Mutating a minibinder against a Rhodobacterales metal-binding protein

The target, a metal-binding protein from Rhodobacterales (possibly one domain of it): MRDETVPATELLICTKCRRGQEVGDDAVRPGAALHRELSETGLPEGIRLTEVECLSNCSQGCTIALRGPGRWTFVFGNLHETNHLDTIRDGAARYRDTPDGLVPWRERPEHFRKNCIARIPPMEAQNV

The starting 65-residue minibinder: QSRFERLYRLALEYLRRNGINNPGTAAYIARMILDGDEPEILEEFDEDDDPEIRRIAAEMRRILQ

Co-folded model of the target and the binder:
Amino acid sequence: MRDETVPATELLICTKCRRGQEVGDDAVRPGAALHRELSETGLPEGIRLTEVECLSNCSQGCTIALRGPGRWTFVFGNLHETNHLDTIRDGAARYRDTPDGLVPWRERPEHFRKNCIARIPPMEAQNV
Amino acid sequence: QSRFERLYRLALEYLRRNGINNPGTAAYIARMILDGDEPEILEEFDEDDDPEIRRIAAEMRRILQ
């Protein structure tokens, strides 16, 4: 029996991202490298890693999104496949630990504060 | 001209001083400030070590009045 009290959290990664770089046919794209590194080295508990083909931010990539049921979805850019791994882990854990995806601004990693490009409300019930 | 556009241009300047050229983030910051959804953004700008960031914050607050 498992009691999962932490809400489900999904980390989306654009695997086609080139970070605005020319990438040869045989070279691993930065977005794919980011996905591979997070898969191999791990994410905090309760965070699922999901590939997506494109988040429409390739020139300002790498790009990720954090989402979950009933939570605001946040999109972040300018991520580097090796330099920001800890930032992603820390930011994703903080997101996971909120009930609604709204991490207080001061509690966000600096990169997430300066490179957030979208905040999307949850699909659920109206705010009326 | 519009309050959003004026805030957006200041957010671009903030980001450029931090080495970031991302119009999407500038628009995000401007929208949050205009709508009052993330008041801590301006509070952090007010406390920045860079006096030019503090000037930007003061101008943003002037636009909101």
């Amino acid at each position: 029996m498992r009691d999962e009290t932490v809400p489900a959290t999904e980390l989306l990664i654009c695997t086609k991202c080139r970070r605005g770089q020319e990438v040869g046919d045989d070279a691993v794209r930065p977005g794919a490298a980011l996905h591979r590194e997070l898969s191999e080295t791990g994410l905090p508990e309760g965070i699922r890693l999901t590939e997506v083909e494109c988040l429409s931010n390739c020139s300002q990539g790498c790009t990720i999104a954090l989402r979950g049921p009933g939570r605001w979805t946040f999109v972040f850019g300018n991520l580097h496949e090796t330099n920001h791994l800890d930032t992603i882990r820390d930011g994703a854990a903080r997101y996971r630990d909120t009930p609604d995806g709204l991490v207080p601004w001061r509690e966000r990693p600096e990169h997430f504060r300066k490179n957030c490009i979208a905040r999307i409300p949850p699909m659920e019930a109206q705010n009326v | 001209q519009s309050r959003f556009e004026r805030l957006y241009r200041l957010a671009l300047e903030y980001l450029r001083r931090n080495g970031i050229n991302n119009p999407g983030t500038a628009a995000y910051i401007a929208r949050m400030i205009l709508d009052g959804d993330e008041p801590e953004i301006l509070e952090e700008f007010d406390e920045d070590d860079d006096p030019e960031i503090r000037r930007i914050a003061a101008e943003m607050r002037r636009i909101l009045q």

The target site combined helical residues (Trp105, Arg106, Arg113, Lys114), a strand (Ile117, Ala118, Arg119) and loop residues (Gln60, Asn78, Arg108, Asn115, Cys116). The binder's first helix met Lys114, its second lay along the strand, and its acidic third helix faced Trp105 and nearby arginines. Below, residues numbered under 50 are the binder's, and the rest are the target's.

All structures and binding effects were computed, and none was measured. Each variant was built on and compared with the best design so far, the incumbent.

1. N22S/T25S changed loop residue Asn22, which grazed Gln60, Asn78 and Ile117, and Thr25 in helix 2, which packed against Lys114, Asn115 and Cys116 and hydrogen-bonded to the Cys116 backbone. With these mutations, predicted binding was enhanced, and both were kept. Ser22 remained peripheral, while Ser25 hydrogen-bonded to the backbones of both Lys114 and Cys116. Losing the methyl group may have let the hydroxyl fit better, though neither mutation was tested alone.

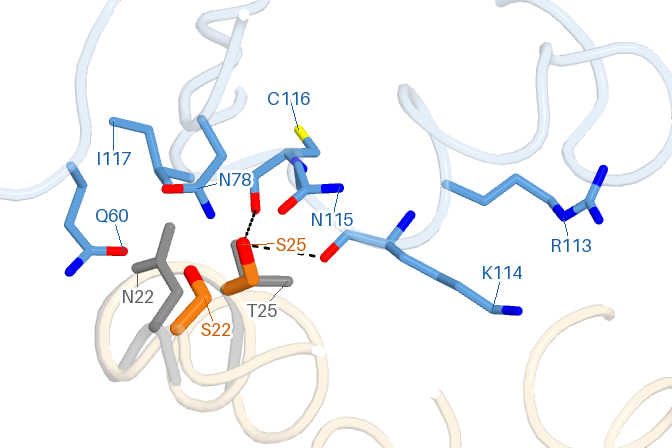
N22S/T25S near target Asn78, Lys114 and Cys116, with old side chains gray, new ones orange and target residues blue. These views use one predicted model apiece and draw its polar contacts as dashes; only those that persist from model to model count as bonds in the text.

2. E38Y/E44A replaced loop residue Glu38, salt-bridged to Arg108, and Glu44 in helix 3, which hydrogen-bonded to Trp105 and paired with Arg113. Relative to the incumbent, this made a much poorer predicted binder. Tyr38 managed a hydrogen bond to Arg108, but Ala44 hardly reached the target. Giving up two salt bridges on such a basic surface was the likely cost.

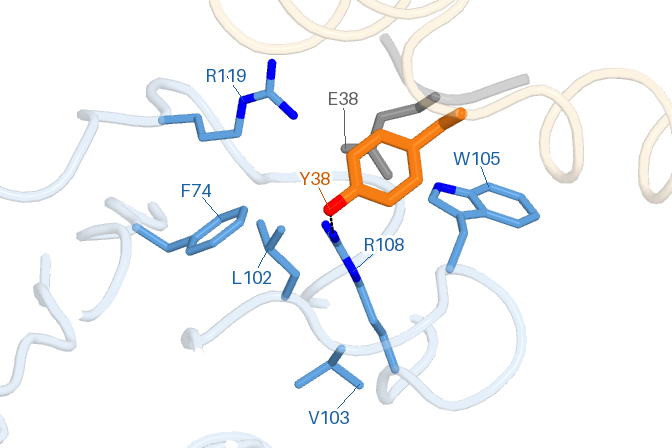
E38Y beside target Trp105, Arg108 and Arg119.

3. I41V/E47M altered helix 3, where Ile41 rested on Trp105 and Glu47 formed a salt bridge with Arg106. The mutant was expected to bind far less avidly than the incumbent. Val41 still met Trp105, while Met47 only brushed Arg106. The lost charge pair and a smaller side chain against the indole could both have contributed.

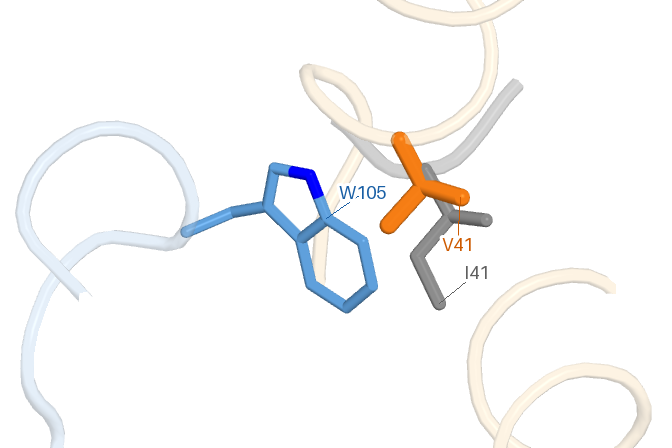
I41V next to target Trp105.

4. Y28F/E47M paired the same Glu47 replacement with a mutation of Tyr28, which lay across Cys116 through Arg119 from helix 2. The combination was computed to be unfavorable for binding. Phe28 kept all four contacts, whereas Met47 had no stable partner, pointing to the missing Arg106 salt bridge. The drop was milder than in variant 3, hinting that Val41 had done harm there.

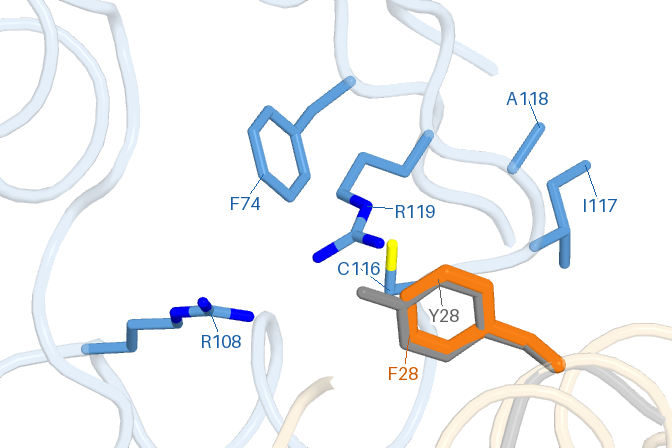
Y28F along target Cys116, Ile117, Ala118 and Arg119.

5. S25D/D37W replaced Ser25, with its two bonds to the target backbone, and loop residue Asp37, salt-bridged to Arg119. This variant was predicted to bind much less avidly than the incumbent. The complex could not be modelled reliably. Aspartate normally cannot donate hydrogen bonds as serine does, and tryptophan offers arginine no countercharge, so either might have been responsible.

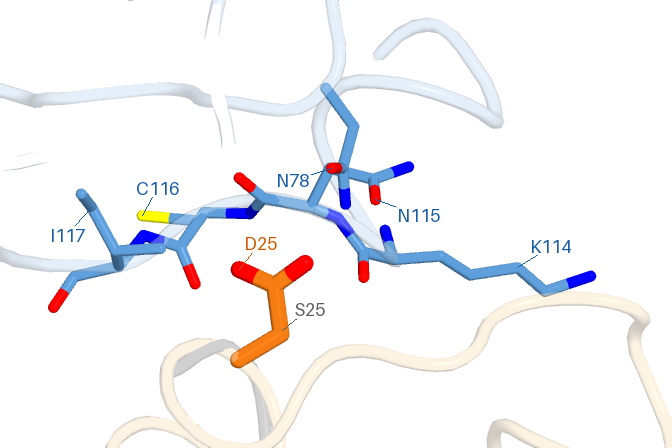
S25D overlaid on the incumbent's pose, near target Lys114, Asn115 and Cys116.

6. Y28L/E43Y changed the ring lying on the target strand, along with Glu43 in helix 3, which by then only skimmed Arg106. Grafting these onto the incumbent loosened its predicted grip. Leu28 touched the same four residues and Tyr43 stayed marginal, so the contacts did not explain the loss. A flat ring may cover the strand better than leucine does.

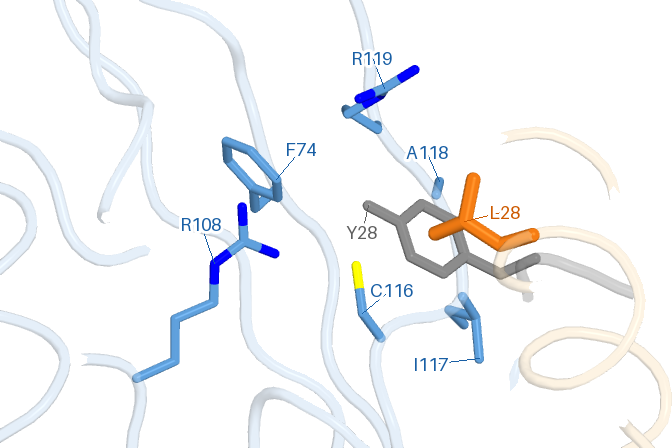
Y28L against the target stretch from Cys116 to Arg119.

7. S22N/E43Y restored the original asparagine in place of Ser22, which lightly touched Gln60 and Asn78, and again replaced Glu43 near Arg106. In their presence, modelled binding was diminished. Neither new residue made more than glancing contact, leaving the cause unclear. Tyr43 was shared with variant 6 and could have contributed to both losses.

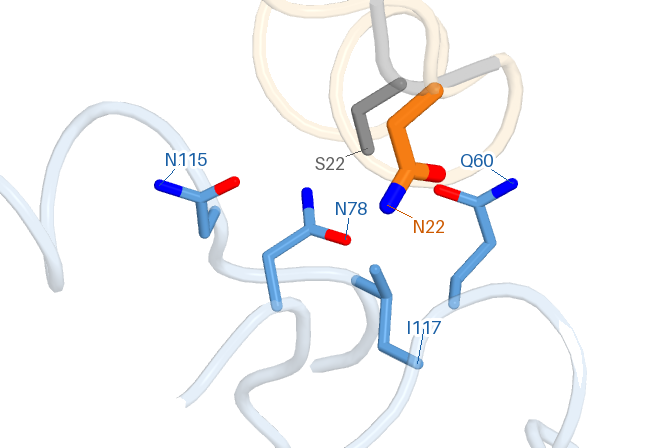
S22N near target Gln60, Asn78 and Ile117.

8. L15E/Y28I replaced Leu15 in helix 1, which packed against Lys114, and Tyr28 on the target strand. Compared with the incumbent, the result was a far poorer binder by prediction. No trustworthy pose emerged. Leu15 probably cushioned the lysine's hydrocarbon stem, a job poorly suited to glutamate, and β-branched isoleucine may have been a bad substitute for a ring.

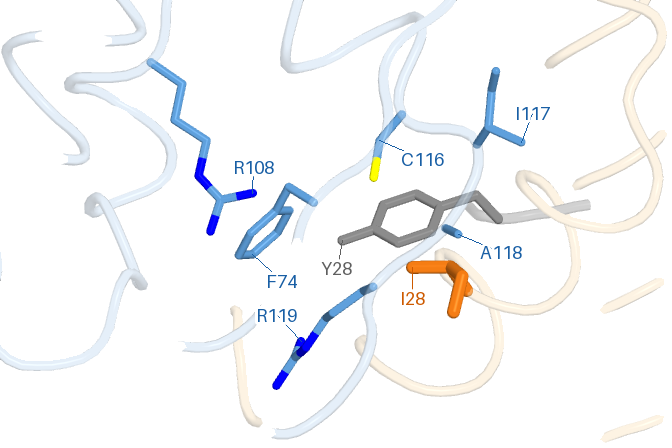
Y28I with target Cys116, Ile117, Ala118 and Arg119.

9. N21G/S25Q changed loop residue Asn21, in faint contact with Gln60, and Ser25, bonded to the Lys114 and Cys116 backbones. The mutant was expected to bind much less avidly than the incumbent. The binder shifted: Gln25 bonded to the Arg113 backbone instead, and the main chain at Ile20 and Gly21 bonded to that of Lys114. The Asn18 hydrogen bond to Lys114 and Tyr28's contact with Cys116 disappeared. Glutamine was plausibly too long for the serine's place.

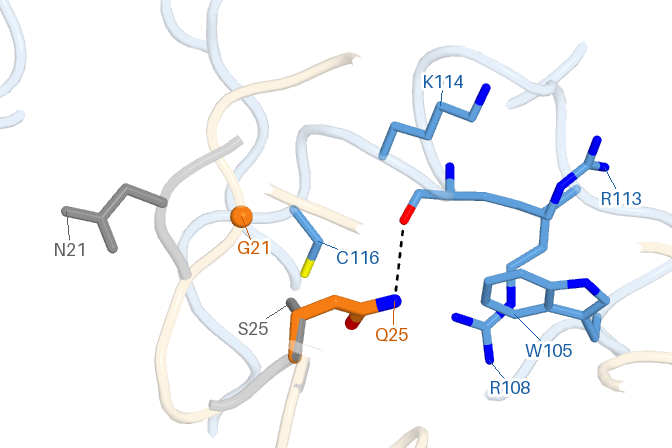
N21G/S25Q near target Arg113, Lys114 and Cys116, with the old binder superimposed on the new pose.

10. I20V/N21D altered the loop where Ile20 leaned on Lys114 and Asn21 grazed Gln60. The pair was predicted to be favorable for binding and joined the incumbent. Val20 and Asp21 kept the same partners, and Asn18 actually lost its hydrogen bond to Lys114, so the contacts offered no explanation. Extra negative charge near a basic site may have helped.

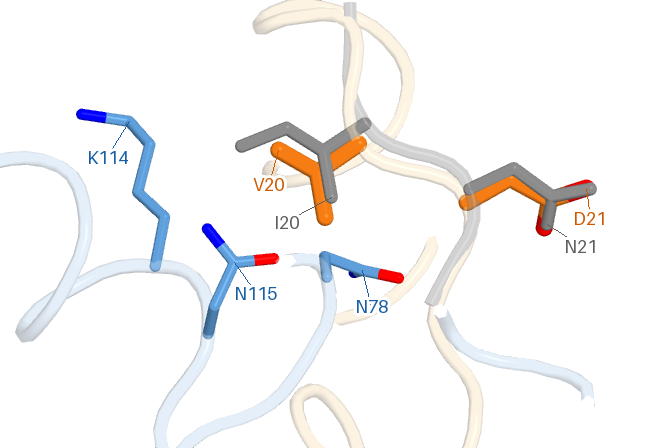
I20V/N21D beside target Asn78, Lys114 and Asn115.

11. E38I/I41V replaced Glu38, the partner of Arg108, and shortened Ile41 on Trp105. This variant was judged likely to bind far less avidly than the incumbent. Ile38 and Val41 both packed against Trp105. Tyr28 gained a hydrogen bond to Arg108 but left Ala118, and Asp37 stopped packing against Arg119. As in variant 2, a neutral contact apparently could not replace the Arg108 salt bridge, although Val41 may have shared the blame.

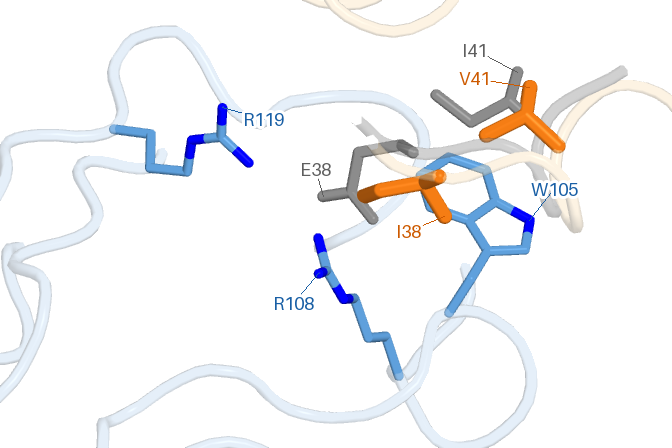
E38I/I41V around target Trp105, Arg108 and Arg119.

12. V20R/S22N changed Val20, which rested against Lys114, and Ser22, at the fringe near Gln60, Asn78 and Ile117. Adding these to the incumbent greatly loosened its modelled grip. Arg20 packed against Asn115 instead, Asn22 hydrogen-bonded to that residue, and Asn18 regained its bond to Lys114. Positive charge beside the target lysine may have outweighed the new bonds.

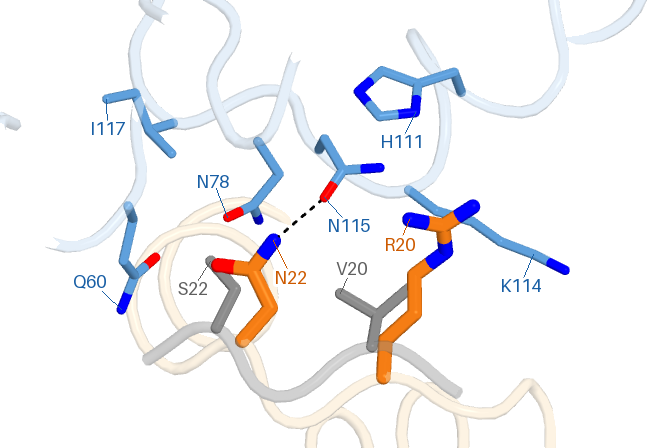
V20R/S22N near target Asn78, Lys114 and Asn115.

13. Y28F/E43A removed the hydroxyl from the ring on the target strand and trimmed Glu43, still barely in reach of Arg106. With both present, computed binding was enhanced, and this became the incumbent. Phe28 retained all four contacts, and Ala43 stayed marginal. Asn18 recovered its bond to Lys114 and Glu38 gained packing on Trp105, while Val20 left Lys114 and Glu40 lost its bond to the Trp105 backbone. The credit could not be divided, but the hydroxyl seemed dispensable, strengthening the case against Met47 in variant 4.

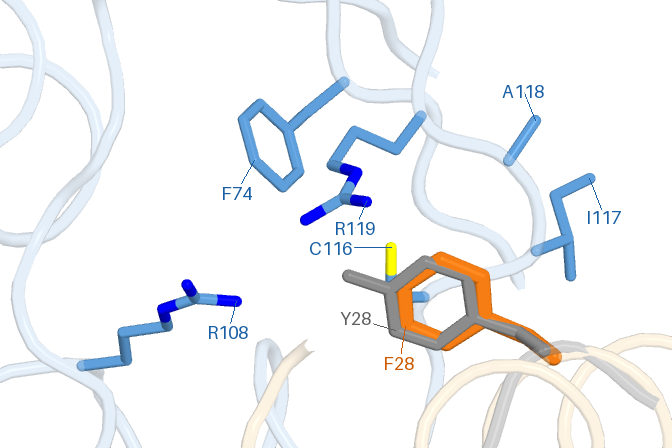
Y28F beside target Arg108 and Cys116 through Arg119.

14. S25T/E44D restored threonine at Ser25, the link to the Lys114 and Cys116 backbones, and shortened Glu44, which engaged Trp105 and Arg113. Against the incumbent, this made a much poorer predicted binder. Thr25 kept only the Cys116 hydrogen bond. Asp44 packed against Trp105 without bonding to it and swapped Arg113 for Arg106, which lost its pairing with Glu40. Glu38 left Trp105 and gained a salt bridge to Arg119. Even these conservative mutations seemed to upset the geometry.

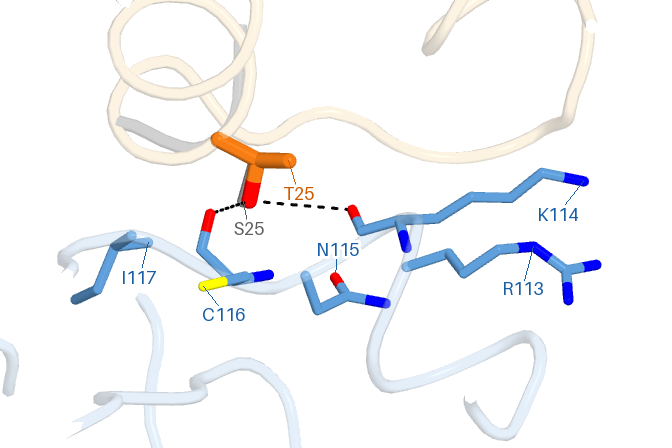
S25T near target Lys114, Asn115 and Cys116.

15. S25I/E40Y replaced Ser25 at the target backbone and Glu40 in helix 3, which packed against Trp105 and paired with Arg106. The mutant was expected to bind far less avidly than the incumbent. Its placement on the target was uncertain. Isoleucine brought bulk without a hydroxyl and tyrosine removed a charge, either of which could have undermined the interface.

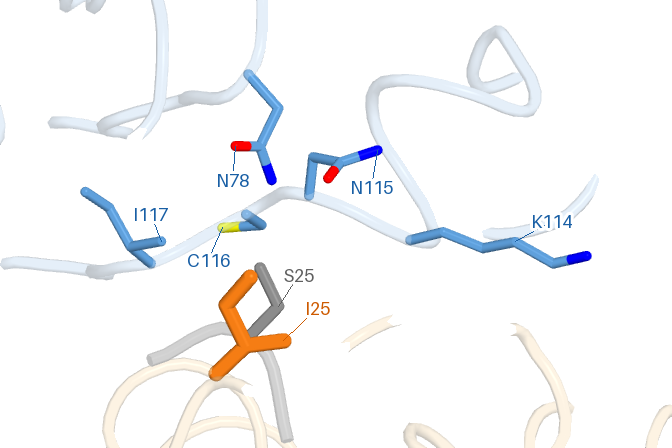
S25I with target Lys114, Asn115 and Cys116.

16. L15S/E44I changed Leu15, packed against Lys114, and Glu44, bonded to Trp105 and Arg113. The pair was predicted to be strongly unfavorable for binding. The modelling settled on no dependable arrangement. Serine presumably offered too little surface to the lysine, while isoleucine could make neither of the glutamate's polar interactions.

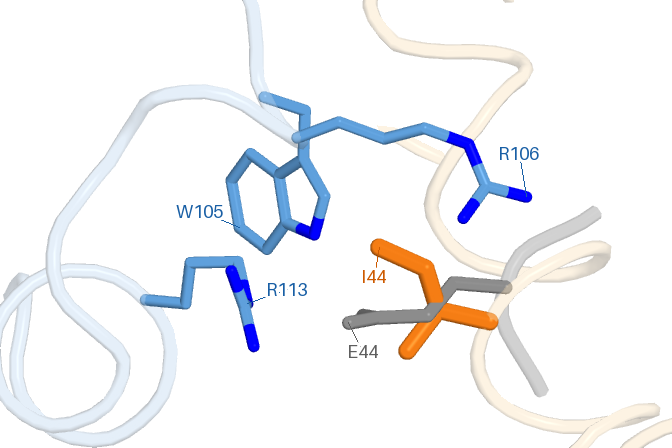
E44I among target Trp105, Arg106 and Arg113.

The best design was variant 13, carrying I20V/N21D/N22S/T25S/Y28F/E43A. It had a confidently modelled interface and was predicted to bind far better than the starting design.

Its sequence: QSRFERLYRLALEYLRRNGVDSPGSAAFIARMILDGDEPEILAEFDEDDDPEIRRIAAEMRRILQ

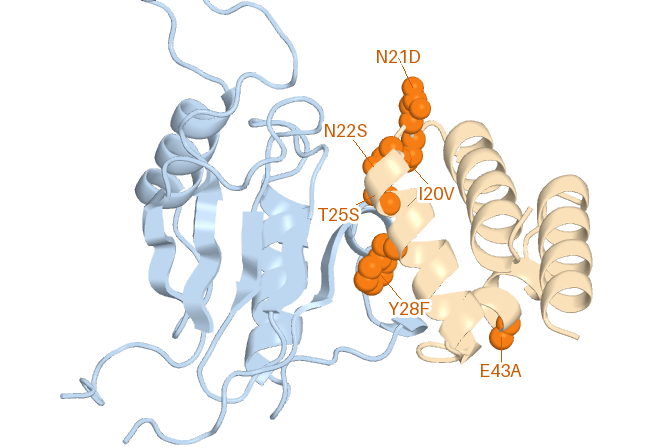
The final complex, with the target pale blue, the binder pale orange and side chains that differ from the start as orange spheres.

Because mutations came in pairs, preferences at single positions remained inferences. The predictions favored a small hydrogen-bond donor, serine, at binder position 25, against the target's Lys114 and Cys116 backbone, and an aromatic ring at 28 across Cys116 to Arg119. Around these they favored acids facing the target's arginines: Asp37 with Arg119, Glu38 with Arg108, Glu40 and Glu47 with Arg106, and a full-length Glu44 reaching Arg113 and Trp105. Nonpolar packing came from Ile41 on Trp105, Met32 on Arg119 and Leu15 on Lys114, which Tyr14 and Asn18 also contacted. At the margins, Val20, Asp21, Ser22 and Ala43 suited the best design.

The predictions argued against anything larger than serine at 25, aliphatic replacements at 28, polar ones at 15, valine at 41, arginine at 20, asparagine at 22, tyrosine at 43, and neutralizing any of the firmly paired acids.